# Mutating a minibinder against endopeptidase La

The target is endopeptidase La from Bacteroidota.

Target sequence: MRKCVLAKVSGREFPREVLPEHLRGLLGVEPVSRDKYGTDGIAGVVTGLAWTAAGGEILFIEAVLTPGKGEQLSLTGNLGDVMKESAAIARRYVQAHAADFGIDAQLMKERDIHIHVPEGAIPKDGPSAGITMTTAIVSALTGRPVREHVAMTGEMTLRGKVLPVGGIKEKILAAKRAGVKEIIMSADNRKNIEEIKAEYVDGLKFHFVTSVHEVTDIALA

Starting minibinder: SEELLRELRELLEELRKLKYNMMQRMNRRLYKLRIKVLKALEEGNGEEFEIYEERYERLYEKAFRFFKKTDRIEEIIEEIIEAMEEEERQ

Every structure and mutation effect described here is a computed prediction, not a measurement.

## 1. Q24S/R34W/E75S

In the starting design, our initial template, R34 lies against target E85 and I89, forms a salt bridge with E155 and hydrogen-bonds to the M156 backbone. Binder Q24 grazes target P123, and binder E75 has no consistent partner.

The variant is predicted to be strongly deleterious, and it has no reliable docked structure. Tryptophan cannot replace arginine's charge pairing, which is a plausible cause, though the two serines may contribute.

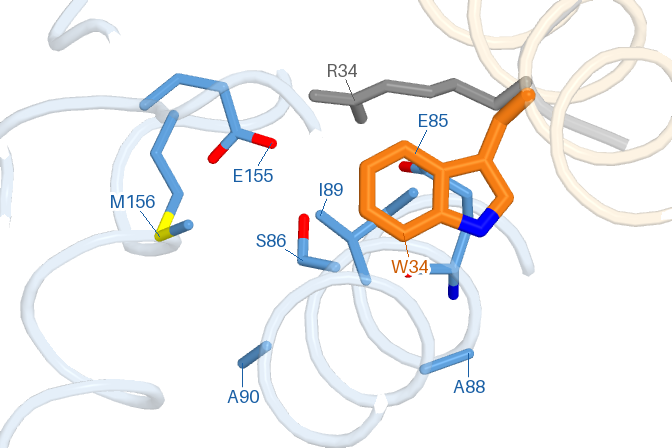
R34W overlaid on the template's pose near target E85, I89, E155 and M156, with the old side chain gray, the new one orange and target residues blue. These views use one predicted model apiece and draw its polar contacts as dashes; the text counts only contacts that most of the models share.

## 2. Y31K/E42V/F64E

Binder Y31 rests on target D81 and E85, binder E42 pairs with target R92, and binder F64 covers target P164 and V165.

The calculation heavily disfavors this combination and cannot place the binder with confidence. Lysine might suit its acidic neighbors, but valine gives up a salt bridge and glutamate brings charge to a nonpolar patch.

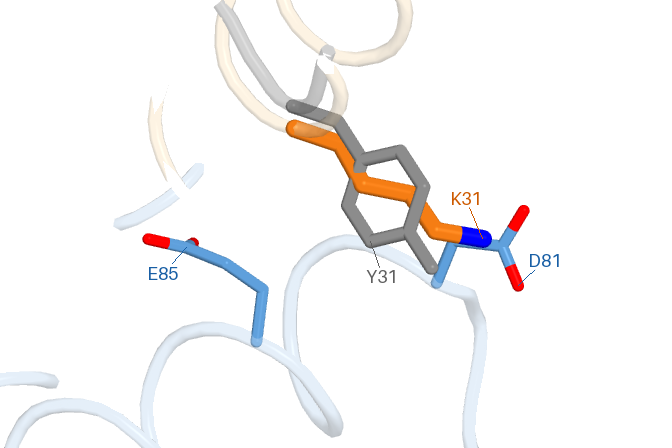
Y31K overlaid on the template's pose beside target D81 and E85.

## 3. L41F/F49W/E53W

Three neighboring side chains grow. Binder L41 touches target R92 and L158, while on the second helix F49 meets target L158 and E53 meets target R159.

Together they are expected to hurt badly, and the binding mode becomes uncertain. So much added bulk may crowd the target's L158–R159 loop, although no single mutation can be blamed.

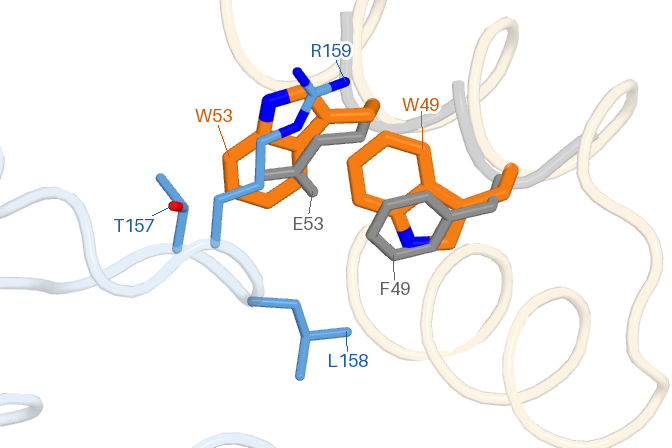
E53W and F49W overlaid on the template's pose near target T157, L158 and R159.

## 4. F64M

This mutation swaps the ring that sits on target P164 and V165 for a flexible, still hydrophobic chain.

It is computed to be unfavorable, with no dependable pose. Hydrophobicity alone seems insufficient here: a flat aromatic face probably fits the target's proline better.

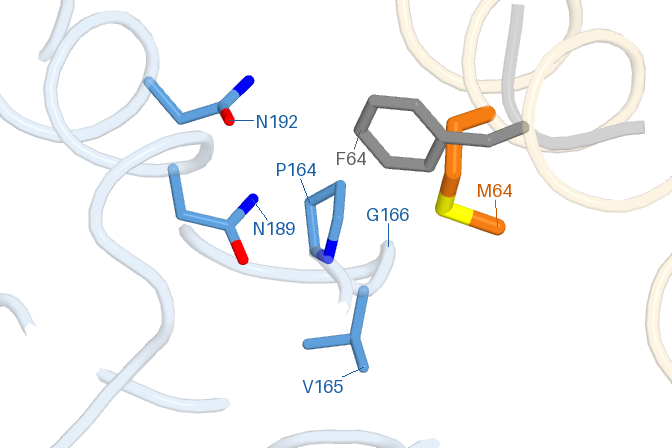
F64M near target P164, V165 and G166.

## 5. M23Y/Y60D/F64T

Binder M23 contacts target K124 and D125. Binder Y60 lies against target E155, L163 and P164 and hydrogen-bonds to the P164 backbone, with binder F64 alongside on P164 and V165.

The result is predicted to be severely deleterious, leaving no trustworthy complex. Two rings disappear from one patch, and the aspartate could repel target E155. The effect of M23Y cannot be separated from these losses.

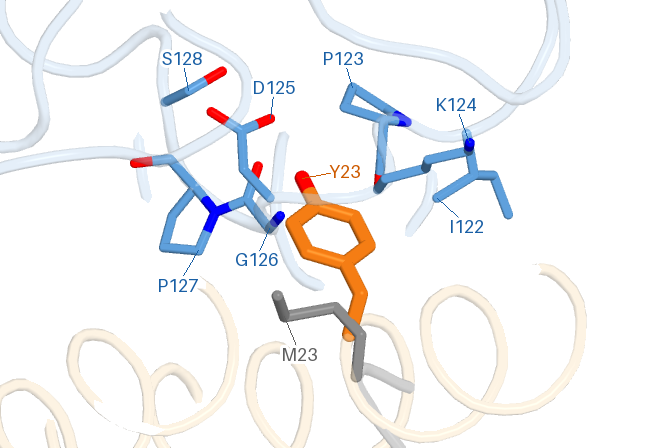
M23Y overlaid on the template's pose beside the target loop from I122 to S128.

## 6. L41F

One mutation from variant 3 now appears alone, at the leucine touching target R92 and L158.

It is favored by the calculation and joins the template. F41 keeps the same two partners, so the gain may come from fuller packing, with a broad ring covering both the leucine and the arginine's side chain. This also suggests that variant 3 suffered from its tryptophans, alone or combined with F41.

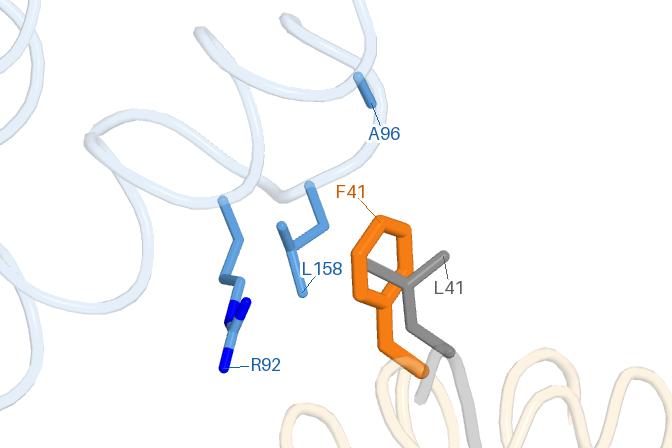
L41F among target R92, A96 and L158.

## 7. R34V/K68A/E75P

In the updated template, R34 touches target I89 and retains its bonds to E155 and the M156 backbone. Binder K68 and E75 only brush target K191 and E195, respectively.

This set is computed to be highly unfavorable, and no convincing pose emerges. Valine has neither arginine's reach nor its charge, and a proline could also disrupt the second helix.

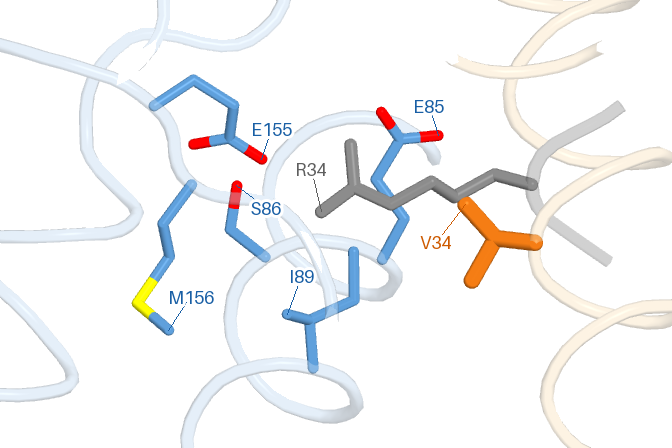
R34V near target E85, I89, E155 and M156.

## 8. I35R

Binder I35 makes only glancing contact with target E85.

Arginine here is predicted to be beneficial, and it is carried forward. R35 forms a salt bridge with target E85, while binder Y60 loses a contact with target P127. The likely explanation is that a long, positive side chain complements an acidic surface that isoleucine hardly used.

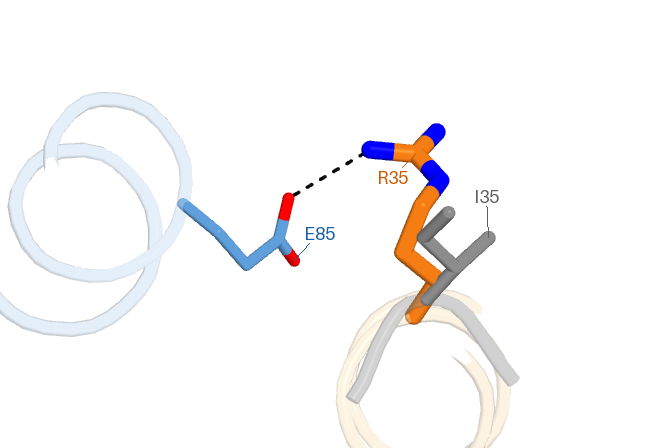
I35R beside target E85.

## 9. L38I/F41I/Y60R

Binder L38 leans on target R92, and binder F41 on R92 and L158. Binder Y60 holds its place against target E155, L163 and P164.

The variant is expected to hurt substantially, and its placement is unresolved. Isoleucine branches close to the backbone, so it may pack poorly at 38 and 41. Arginine at 60 could in principle pair with target E155, but it lacks the ring that lay against P164.

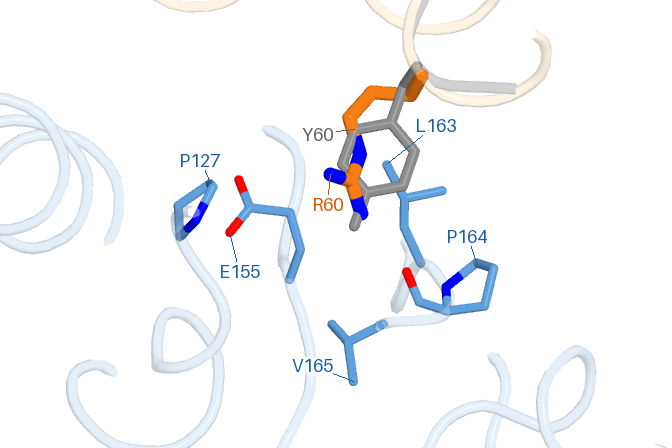
Y60R overlaid on the template's pose near target E155, L163 and P164.

## 10. R34M/E53R/Y60Q

Binder R34 now hydrogen-bonds to target S86, besides touching I89 and pairing with E155. Binder E53 lies against target R159, and binder Y60 against target E155, L163 and P164.

The calculation strongly disfavors these changes and settles on no reliable arrangement. Both 34 and 60 lose their native chemistry near target E155, while R53 would put a positive charge next to target R159. Any of these could matter.

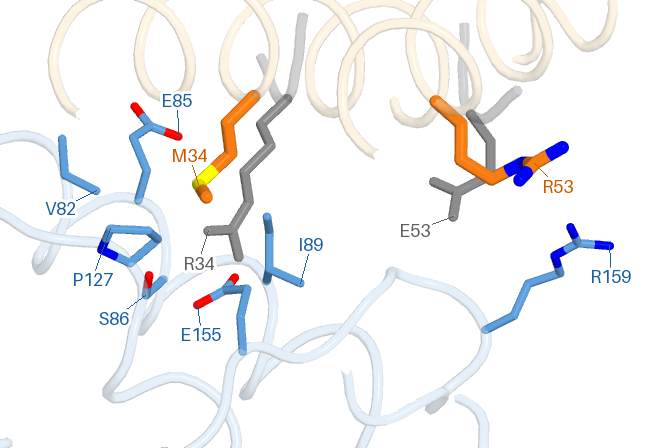
R34M and E53R with target S86, I89, E155 and R159.

## 11. N27D/R34Y/F64Q

Binder N27 skims target K124 and G126. The other two mutations replace the arginine paired with target E155 and the ring over target P164 and V165.

The trio is predicted to be very deleterious, again without a credible pose. Four different replacements for R34 have now coincided with large setbacks. That points to a need for arginine, although each came with other mutations.

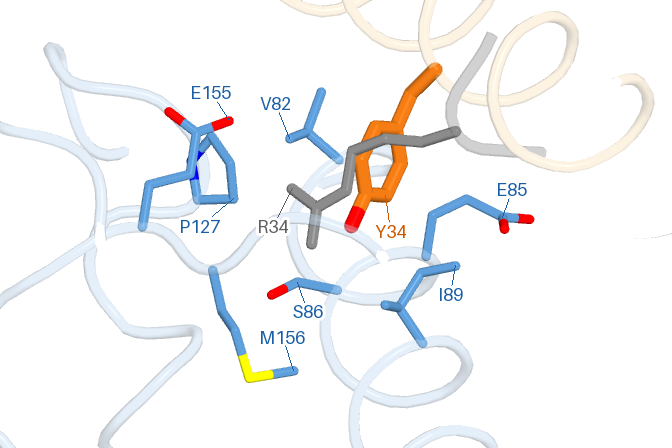
R34Y near target E85, S86, I89 and E155.

## 12. Y31L/E57L/Y60H

Binder Y31 contacts target D81 and E85, and binder E57 forms a salt bridge with target K161. Binder Y60 touches target E155 and L163 and hydrogen-bonds to the backbone of P164.

The combination is computed to be favorable, and all three mutations enter the template. L31 adds target V82 to its contacts, and L57 trades the salt bridge for packing against target L163. H60 keeps the L163 and P164 interactions and gains a hydrogen bond to E155. Elsewhere, binder K19 and Y20 pick up target W51, T52 and A53, while binder E53 leaves R159.

Unlike the earlier replacements at 60, histidine preserves a ring that can donate hydrogen bonds. That may matter, but so may the new hydrophobic contacts.

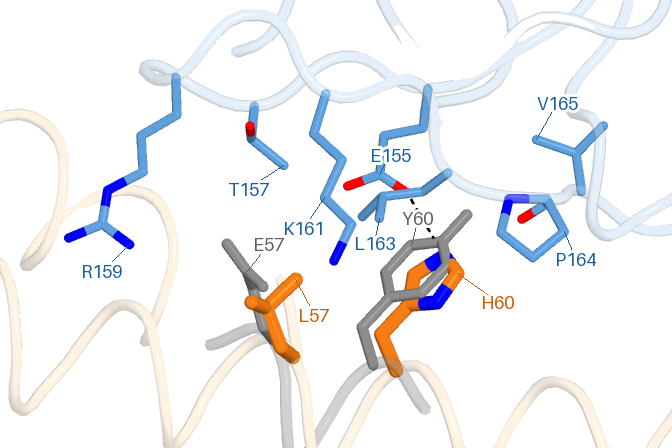
Y60H and E57L near target E155, K161, L163 and P164.

## 13. E42Q/F64L/E78I

Binder E42 and E78 form salt bridges with target R92 and K169, respectively. Binder F64 still covers target P164 and V165.

These mutations are expected to hurt. Q42 hardly reaches R92 and I78 has no stable contact, though L64 keeps both partners. Binder R35 also loses its bridge to target E85, and binder D71 ends up near the like-charged target E170. Poorer charge complementarity is a reasonable explanation, possibly compounded by the missing ring.

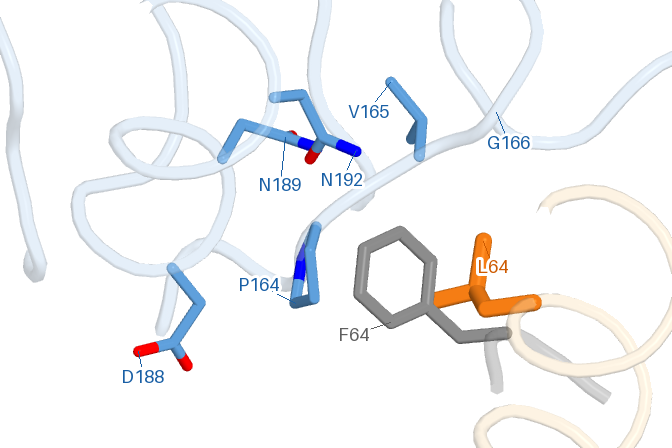
F64L near target P164, V165 and N192.

## 14. R35A/K68P/E82M

Binder R35 bridges to both D81 and E85 on the target. Binder K68 lightly touches target K191, N192 and E195, and binder E82 pairs with target K197.

This variant is disfavored by the calculation. A35 retains only a backbone hydrogen bond to E85, while P68 and M82 make marginal contacts. Binder R34 also switches its salt bridge from target E155 to E85. The lost charge pairs probably contribute, as may a proline within the helix.

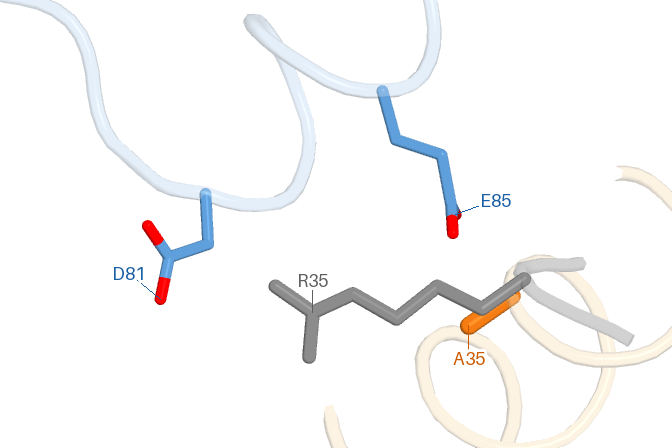
R35A beside target D81 and E85.

## 15. E50D

This mutation shortens the acidic side chain paired with target R159 by one carbon.

It is predicted to be neutral, and the template keeps E50. Aspartate makes the same salt bridge, suggesting that this site tolerates either length.

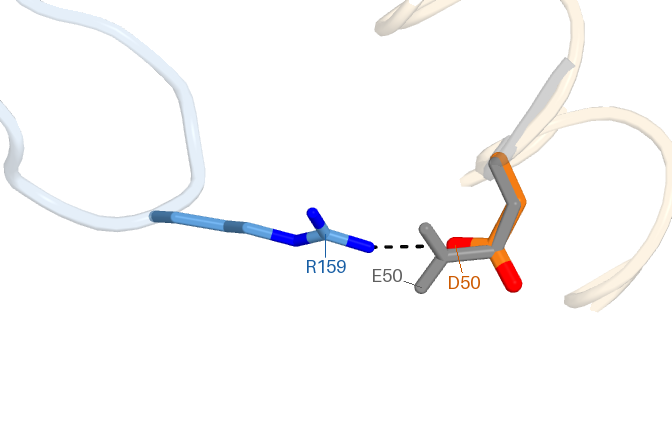
E50D beside target R159.

## 16. M23N/K68R/I80L

Binder M23 now rests against target W51. Binder K68 sits at the fringe of target K191, N192 and E195, and binder I80 has no lasting target contact.

The set is expected to help, and it becomes the template. R68 lies along K191 and forms a salt bridge with E195, N23 stays on W51, and L80 remains off the interface. Binder K19 and L38 lose some packing contacts. Arginine's longer reach is the most visible explanation, but no variant tests it alone.

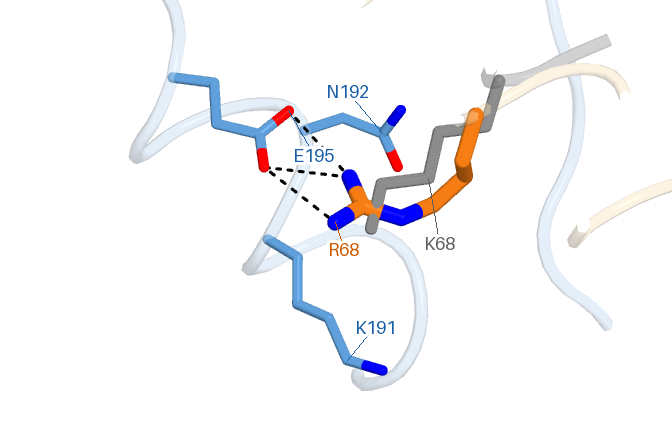
K68R with target K191, N192 and E195.

## 17. F41I/E42D/F49Y

Binder F41 spans target R92 and L158, and binder E42 both touches and pairs with R92. Binder F49 lies against target L158 and R159.

The changes are computed to be unfavorable, so the template stands. I41 reaches only L158, D42 keeps the salt bridge without the packing, and Y49 exchanges its packing for a hydrogen bond to R159. Gains elsewhere, including a bridge from binder K19 to target E170, apparently do not compensate for thinner coverage of R92 and L158.

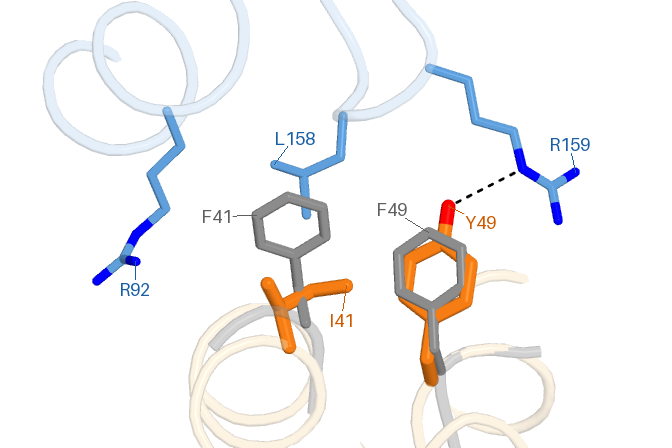
F49Y and F41I near target R92, L158 and R159.

## The final design

Variant 16 is the best overall, carrying M23N/Y31L/I35R/L41F/E57L/Y60H/K68R/I80L. The calculation favors it greatly over the starting design and models its interface confidently.

Final sequence: SEELLRELRELLEELRKLKYNMNQRMNRRLLKLRRKVLKAFEEGNGEEFEIYEERYLRLHEKAFRFFRKTDRIEEIIEELIEAMEEEERQ

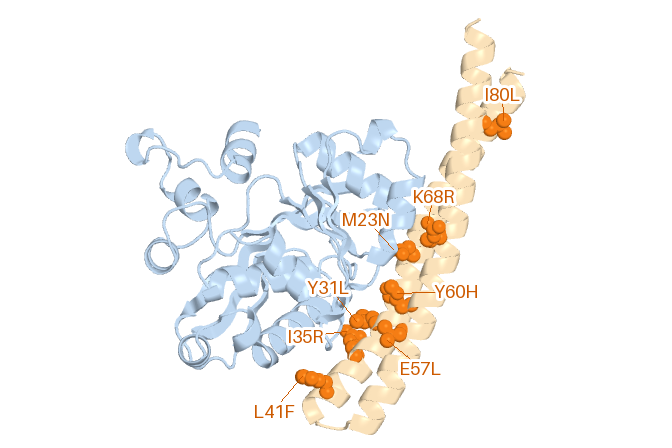
The final complex, with the target pale blue, the binder pale orange and side chains that differ from the start shown as orange spheres.

## What this target wants

On the binder's first helix, the predictions favor positive charge facing the target's acidic residues: R34 for E155, and R35 for the D81/E85 patch. They also favor phenylalanine at 41, across target R92 and L158. Single mutations support the choices at 35 and 41, whereas the case for R34 rests on combined changes.

On the second helix, the preferred design has rings near target P164: phenylalanine at 64 and a hydrogen-bonding histidine at 60. Leucines at 31 and 57 meet target V82 and L163, and F49 covers L158, though none was tested alone.

Around these sites, the models favor matched charges, with binder E42, E78 and E82 facing target R92, K169 and K197, and binder R68 facing E195. Either acid serves at 50, opposite target R159.

The predictions argue against replacing R34, giving up the rings at 41, 60 or 64, or removing several salt bridges at once. Paired tryptophans beside the target's L158–R159 loop and prolines in the second helix also look risky, though both appear only alongside other changes.